# Fitting a nanobody to the PrcB C-terminal domain

How do you cover exposed hydrophobic side chains when they sit among charged ones? That is the problem at this largely helical site on the PrcB C-terminal domain from Flavobacterium, where isoleucines and leucines lie beside glutamates that need water or a polar partner.

Target: MMNKIIPFFAVILFSCNPTKDVVNDDSYRIIYERSYGGQDKKGHVHIKDNESYIQLIESLKIDESELNQLAVVDFKKNDVIVLFQGQQATGGFAISIDSIKMDDGVLKIKSKEKTPEKGAMVTMALTSPYCIALIPKVQTIIIE

Starting nanobody: EVQLVESGGGLVQAGGSLRLSCVASGIGASLSLMAWYRQPPGNERDWVATITRSSIRYADSVKGRFTVSRDNAKNTLYLQMNSLEPEDTATYYCWDFQNNIWGQGTLVTVSS

Here is the predicted structure of the unmutated complex.
Amino acid sequence: MMNKIIPFFAVILFSCNPTKDVVNDDSYRIIYERSYGGQDKKGHVHIKDNESYIQLIESLKIDESELNQLAVVDFKKNDVIVLFQGQQATGGFAISIDSIKMDDGVLKIKSKEKTPEKGAMVTMALTSPYCIALIPKVQTIIIE
Amino acid sequence: EVQLVESGGGLVQAGGSLRLSCVASGIGASLSLMAWYRQPPGNERDWVATITRSSIRYADSVKGRFTVSRDNAKNTLYLQMNSLEPEDTATYYCWDFQNNIWGQGTLVTVSS
């Protein structure tokens, strides 16, 4: 009985099943930052469901080649916040989150804004910085 | 539970056409934001086209030759590829943003 066992290289196809991002009640995660393309007025938007999230992405005209950098959000567990710094006369500006605190069912978000250092060389172009962050699911937000 | 299955790939001569399909199935399947990507042999995955509820956008390399369409009744996304070039040779994937799910891919080979 002569059995030839032909070795074959099994190609292991790794499924690229994505992992949804989740943050706890006391944490947040910045998922996207850009120096331009935000709204002209300083403000924020609280996103509570997938349809609103998709509409936000469309309205911000985020480059389609960058869409895979945005986190998949489980809106049963988390929400999304967008912080807009508003239109700026130059580059060198940015907005992010400094800290969050849950206080009696209200999520308080302390924003962090970068402005150009005195005397710094900056681009002379209009900008409109914003950030998109994953936050705990919450009914009410206050930006401090 | 969302699954994407691509089909329609094959061998075609330069200047030819192919139509790819991506069928979405499972609980929570949606076609609200979908994209086509391709991976040339030995290279990274490149963006091809994106379709949303209100817009369709294409990579510069495929504009005017490729057309994305959607049939919501069949939960199917299409990629019509015309005037194919050897540089279009790749495995083509569809992608669902809402679920961050990829299909298995379908191979397109364009011979000169």
């Amino acid at each position: 009985m002569m059995n030839k066992i032909i070795p074959f290289f099994a190609v292991i196809l790794f499924s690229c099943n994505p992992t949804k991002d989740v943050v706890n009640d006391d944490s947040y995660r910045i998922i996207y930052e850009r120096s331009y393309g935000g709204q002209d007025k300083k403000g924020h938007v609280h996103i509570k469901d997938n349809e609103s999230y998709i509409q936000l992405i469309e309205s911000l005209k985020i480059d389609e080649s960058e869409l895979n950098q945005l986190a998949v959000v489980d809106f049963k567990k988390n929400d999304v916040i967008v912080l807009f710094q508003g239109q700026q006369a130059t580059g060198g500006f940015a907005i992010s989150i400094d800290s969050i605190k849950m206080d009696d069912g209200v999520l308080k978000i302390k924003s962090k804004e970068k402005t150009p250092e005195k005397g710094a060389m900056v681009t002379m172009a209009l900008t409109s910085p914003y950030c998109i962050a994953l936050i705990p699911k919450v009914q009410t937000i206050i930006i401090e | 539970e969302v699954q994407l299955v691509e089909s329609g790939g094959g061998l075609v001569q330069a200047g030819g056409s192919l139509r790819l399909s991506c069928v979405a199935s499972g609980i929570g399947a949606s076609l609200s934001l979908m994209a086509w990507y391709r991976q040339p042999p030995g290279n990274e995955r490149d963006w091809v086209a994106t379709i949303t509820r209100s817009s369709i956008r294409y990579a510069d390399s495929v504009k005017g030759r490729f057309t994305v369409s959607r049939d919501n009744a069949k939960n199917t996304l299409y990629l019509q590829m015309n005037s194919l070039e050897p540089e279009d040779t790749a495995t083509y994937y569809c992608w669902d943003f809402q679920n961050n799910i990829w299909g298995q891919g379908t191979l397109v080979t364009v011979s000169s």

All structures and binding effects here are computed predictions, not experimental measurements. Numbering is sequential along each chain, with no antibody scheme applied.

At the start, the binder's CDR2 faces target E51, E58 and E64, while CDR1 and CDR3 lie against a patch that includes target I54, I57, L67 and L70. Each mutant is compared with the parent sequence, meaning the best design so far.

## 1. T50I

Carrying T50I, the binder is predicted to bind less readily. This CDR2 threonine rests against target E64, and isoleucine offers that carboxylate more bulk and no hydroxyl. That mismatch is a plausible cause, though the mutant cannot be placed reliably.

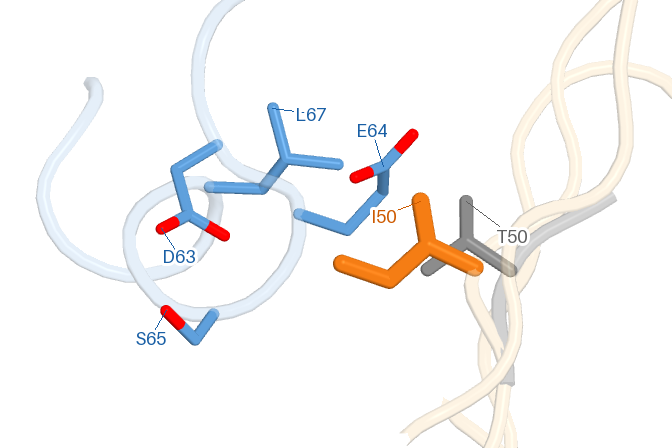
T50I laid onto the parent's pose near target E64 and L67, with the old side chain gray, the new one orange and target residues blue. Each close-up shows one of several predicted models, with close polar atoms joined by dashes; a bond that most other predictions lack is treated as absent in the text.

## 2. L33F

With L33F, the modelled complex seems more loosely bound. In CDR1, L33 touches target I54 and L67. Phenylalanine is also hydrophobic, but larger and more rigid. No dependable pose emerges, so contacts cannot explain the loss.

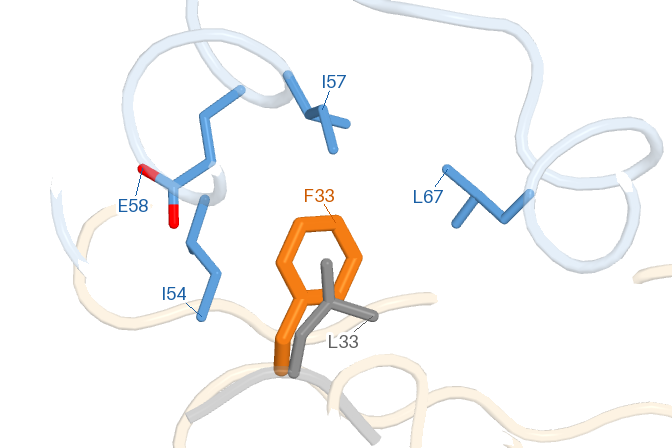
L33F beside target I54, I57, E58 and L67.

## 3. R53S/Q98Y

After R53S/Q98Y, the binder is expected to lose affinity. Serine cannot keep the salt bridge from CDR2's R53 to target E51, and tyrosine puts a large ring where CDR3's Q98 meets target N50. The new geometry is uncertain, and neither edit can be blamed separately.

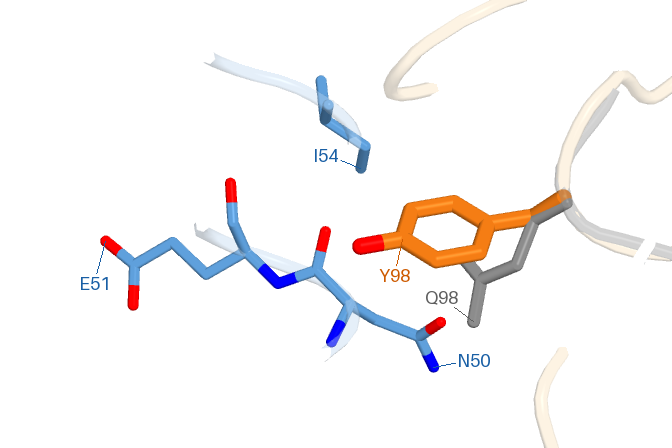
Q98Y beside target N50, E51 and I54.

## 4. S54L

If S54L is applied, predicted binding goes down. This CDR2 serine hydrogen-bonds to target E58, which a leucine side chain cannot do. Losing that bond probably matters, although the model settles on no clear arrangement.

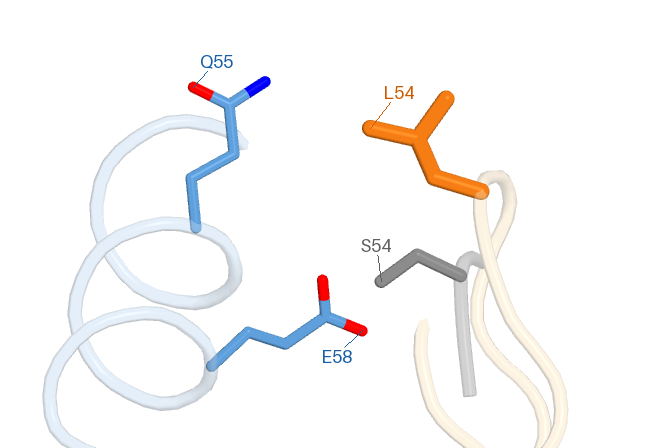
S54L beside target Q55 and E58.

## 5. R57Y

Taken on its own, R57Y appears to disfavor binding in the model. R57 in CDR2 sits near the like-charged target K61 but forms a salt bridge with target E64. Tyrosine removes both repulsion and attraction. The pose is unresolved, but the attraction may be worth more.

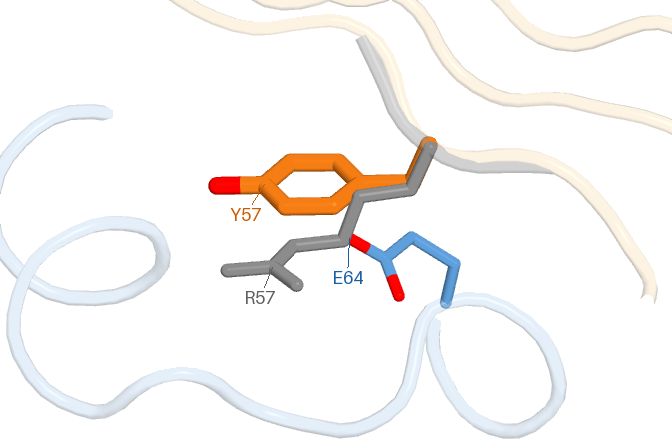
R57Y overlaid on the parent's pose near target E64.

## 6. Q98V

With Q98V in place, the binder is predicted to bind more readily. Valine keeps this CDR3 position against target N50, while binder R53 loses its salt bridge to target E51. Those contacts do not explain the gain, though a compact, less flexible side chain may cost less to immobilize. This becomes the parent sequence.

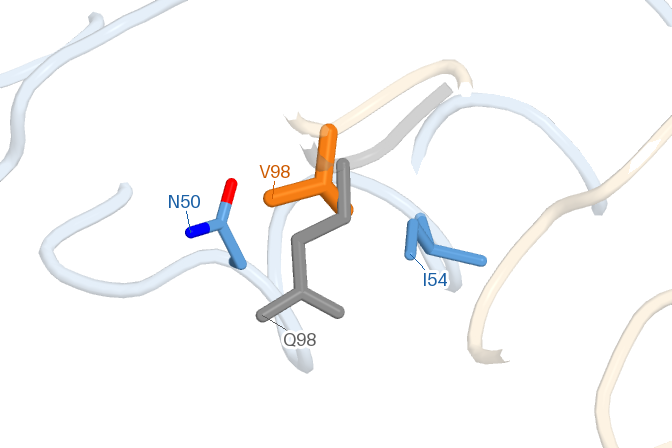
Q98V beside target N50 and I54.

## 7. T50G/F97S

With T50G/F97S, the computed complex seems far more loosely bound. In the parent sequence, T50 now hydrogen-bonds to target E64, and CDR3's F97 nestles among target Y53, I54, I57 and L70. The edits strip out both a polar partner and a large hydrophobic surface, leaving no convincing pose. Either loss could dominate.

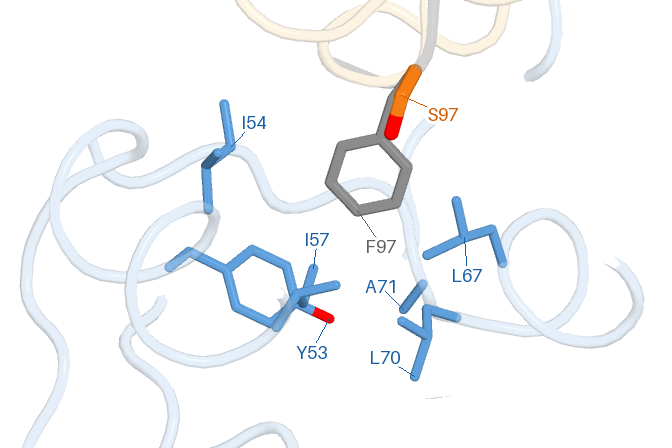
F97S overlaid on the parent's pose among target Y53, I54, I57 and L70.

## 8. F97Y

After F97Y, the binder shows a large predicted loss in affinity. The only addition is a hydroxyl, on a ring that occupies a mostly nonpolar part of the target. It may crowd the site or be buried without a partner, but no trustworthy structure distinguishes these possibilities.

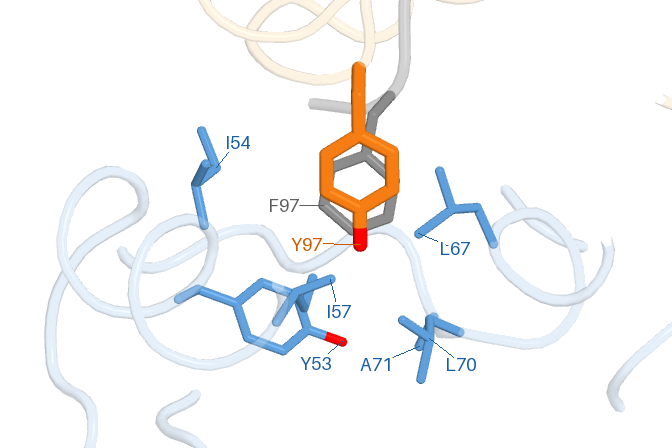
F97Y among target Y53, I54, I57 and L70.

## 9. T50H

If T50H is applied, computed binding drops sharply, and the binder's placement becomes uncertain. Histidine can hydrogen-bond, but its ring probably cannot reproduce threonine's close fit to target E64. Together with T50I, this suggests that both size and polarity matter here.

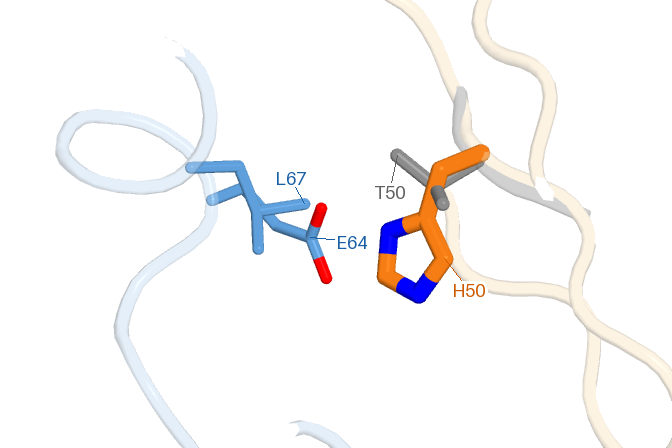
T50H overlaid on the parent's pose near target E64 and L67.

## 10. W95V

By itself, W95V is predicted to disfavor binding strongly. This CDR3 tryptophan lies across target L67 and N68. Valine is hydrophobic but probably too short to cover the same surface, and the mutant finds no well-defined position.

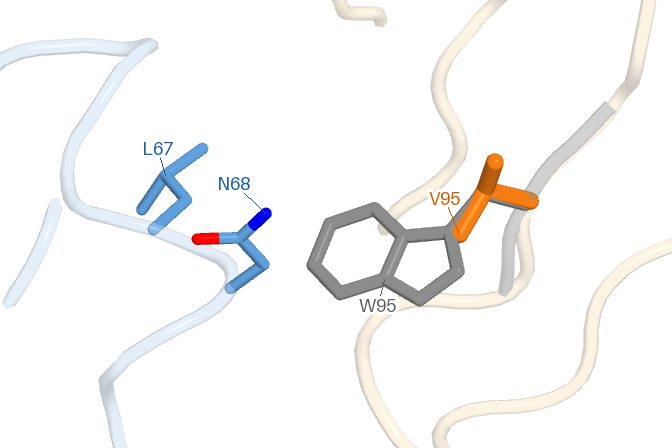
W95V overlaid on the parent's pose near target L67 and N68.

## 11. N99I

Given N99I, the binder is expected to bind less readily. N99 in CDR3 only grazes target V72, and the mutant has no reliable pose, so contacts say little. A β-branched residue might disturb a loop shape that asparagine allows.

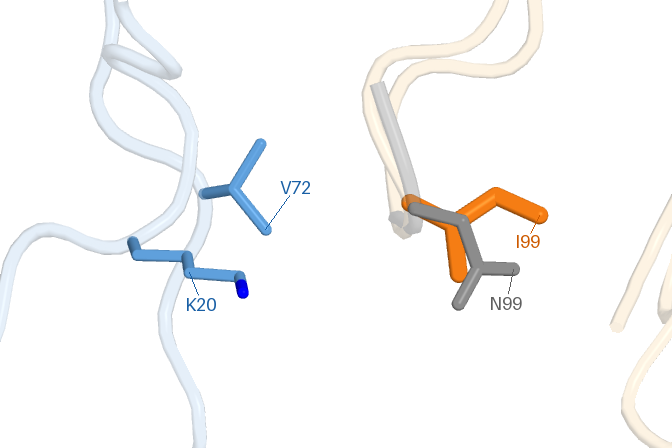
N99I near target K20 and V72.

## 12. L33F/I56T

With L33F/I56T, the modelled complex seems much more tightly bound. Binder L33 by now touches only target I54, whereas F33 reaches L67 as well. Position 56 in CDR2 makes no lasting target contact before or after. Elsewhere, binder W95 and F97 pick up target A71, and V98 gains a backbone hydrogen bond to target K20. Binder T50, F97 and N100 lose packing against target E64, I54 and V72, respectively.

L33F alone was unfavorable in mutant 2, so the gain presumably involves I56T, the V98 background, or both. Both edits enter the parent sequence.

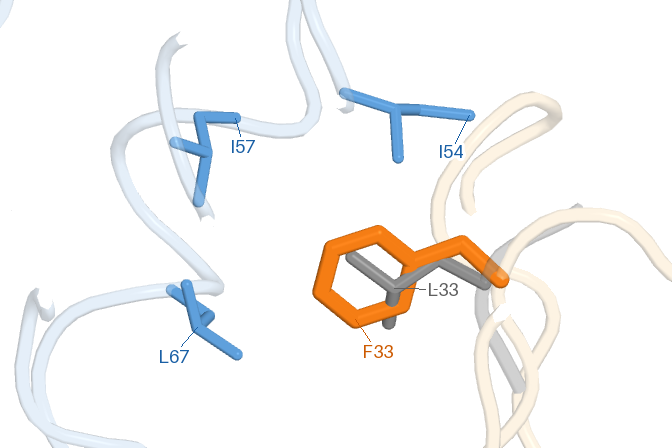
L33F beside target I54, I57 and L67.

## 13. R53S

After R53S, predicted affinity is about level with the parent sequence. Binder R53 has regained its salt bridge to target E51, and serine gives it up without a replacement contact. Water may compete well enough that the pair contributes little. The parent sequence keeps R53.

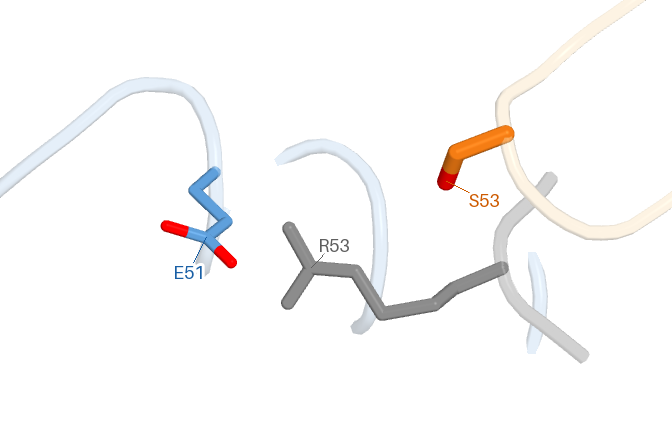
R53S near target E51.

## 14. S32L

If S32L is applied, predicted binding goes up. Serine at this CDR1 position only brushes target I54, while leucine sits firmly against it, and binder T52 now touches it too. Better burial of that isoleucine is the likely benefit. S32L is carried forward.

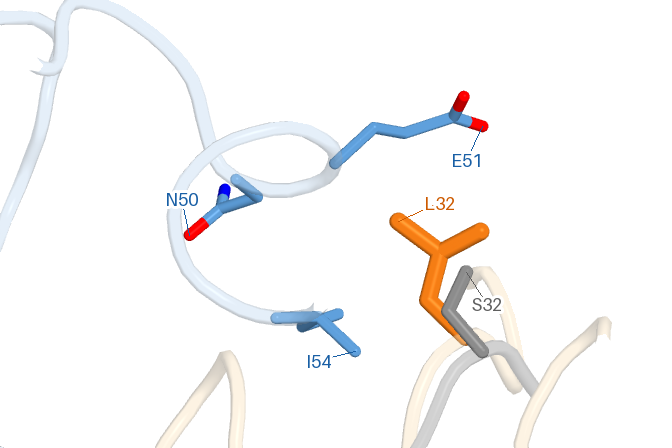
S32L beside target N50, E51 and I54.

## 15. L32D

Taken alone, L32D appears to weaken modelled binding. Aspartate hardly reaches target I54, and binder T52 loses its contact there. Besides undoing the packing, the edit brings a negative charge near target E51, which may add a penalty.

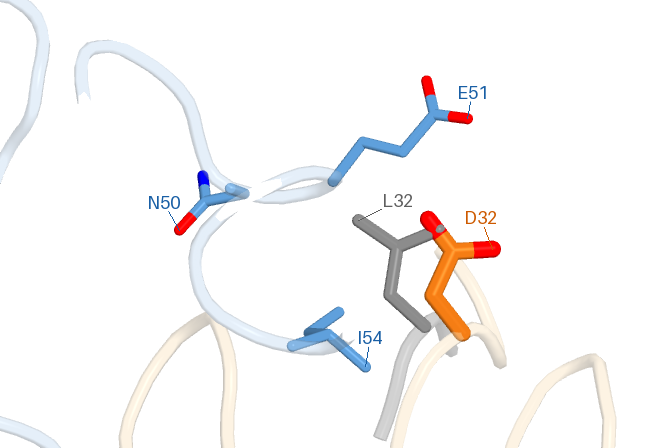
L32D beside target N50, E51 and I54.

## 16. F97M

Carrying F97M, the binder is predicted to bind far less readily. The parent's ring contacts target Y53, I57, L70 and A71, while the methionine mutant has no clear binding mode. Hydrophobicity alone seems insufficient, perhaps because a flexible chain cannot fill the space as a flat ring does.

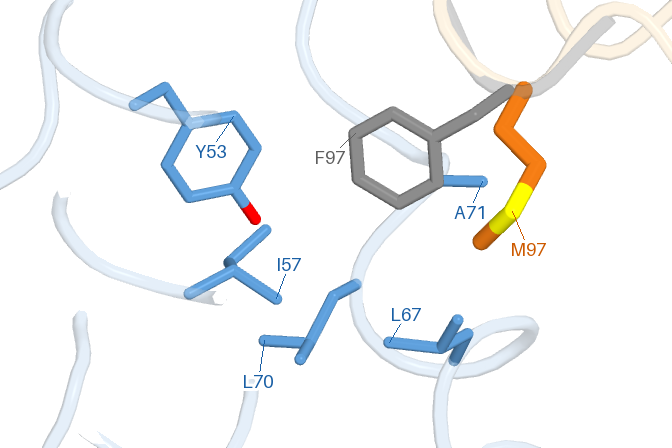
F97M overlaid on the parent's pose among target Y53, I57, L70 and A71.

## 17. L32N

After L32N, a large loss in affinity is expected. Asparagine only skims target I54 and E58, and the binder shifts. Its F33 and V98 gain contacts with target I57 and I54, respectively, but its T52 leaves I54 and its S55 loses a hydrogen bond to target E58. Since a neutral residue also fares badly, lost hydrophobic packing explains this position better than charge alone.

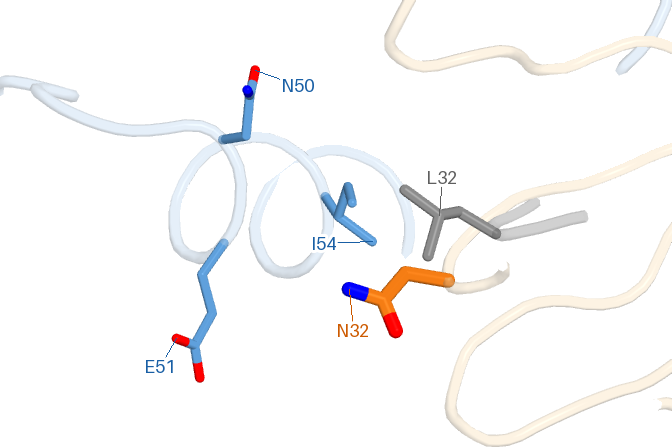
L32N beside target N50, E51 and I54.

## 18. F33Y/S54R

With F33Y/S54R applied, predicted binding falls steeply. Binder Y33 retains target I54 and L67 and adds a hydrogen bond to target E64. Binder R54 replaces serine's hydrogen bond to target E58 with a salt bridge and touches target Q55. These attractive-looking contacts do not explain the loss. The pose shifts, possibly to accommodate the extra bulk, and neither edit is tested alone.

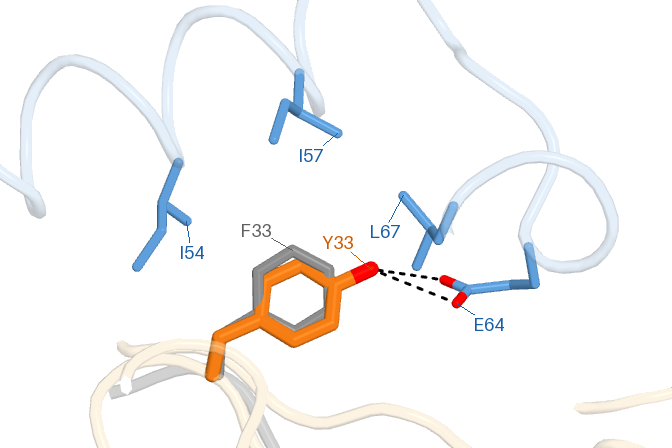
F33Y beside target I54, I57, E64 and L67.

## What this target wants

The best design is mutant 14, which carries S32L/L33F/I56T/Q98V. It has a confidently modelled interface and is predicted to bind far better than the start.

Final nanobody: EVQLVESGGGLVQAGGSLRLSCVASGIGASLLFMAWYRQPPGNERDWVATITRSSTRYADSVKGRFTVSRDNAKNTLYLQMNSLEPEDTATYYCWDFVNNIWGQGTLVTVSS

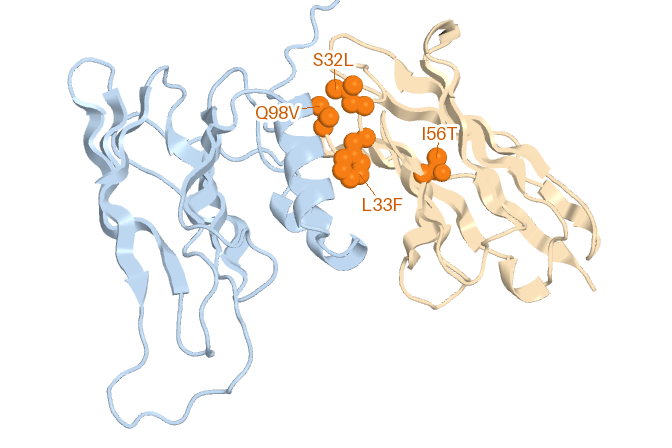
The final complex, with the target pale blue, the binder pale orange and side chains changed from the start as orange spheres.

The predictions favor a closely fitted hydrophobic center. In the binder, that means phenylalanine at 97 against target Y53, I57, L70 and A71, tryptophan at 95 over target L67, N68 and A71, and leucine at 32 on target I54. Compact valine suits binder position 98, and phenylalanine at 33 is favored in the company of T56 and V98.

Around that center, they favor polar partners for the target's glutamates: small hydroxyl residues at binder 50 for E64 and binder 54 for E58, plus binder R57 for E64. Binder T52 and S55 also hydrogen-bond to target E58, though neither is varied. The salt bridge to target E51 looks dispensable.

By these predictions, avoid polar residues at binder 32, bulkier ones at 50 or 54, shrinking 95, and even conservative replacements at 97. An extra hydrogen bond or salt bridge is no guarantee of a gain, and an edit that loses in one background can belong to a better design in another.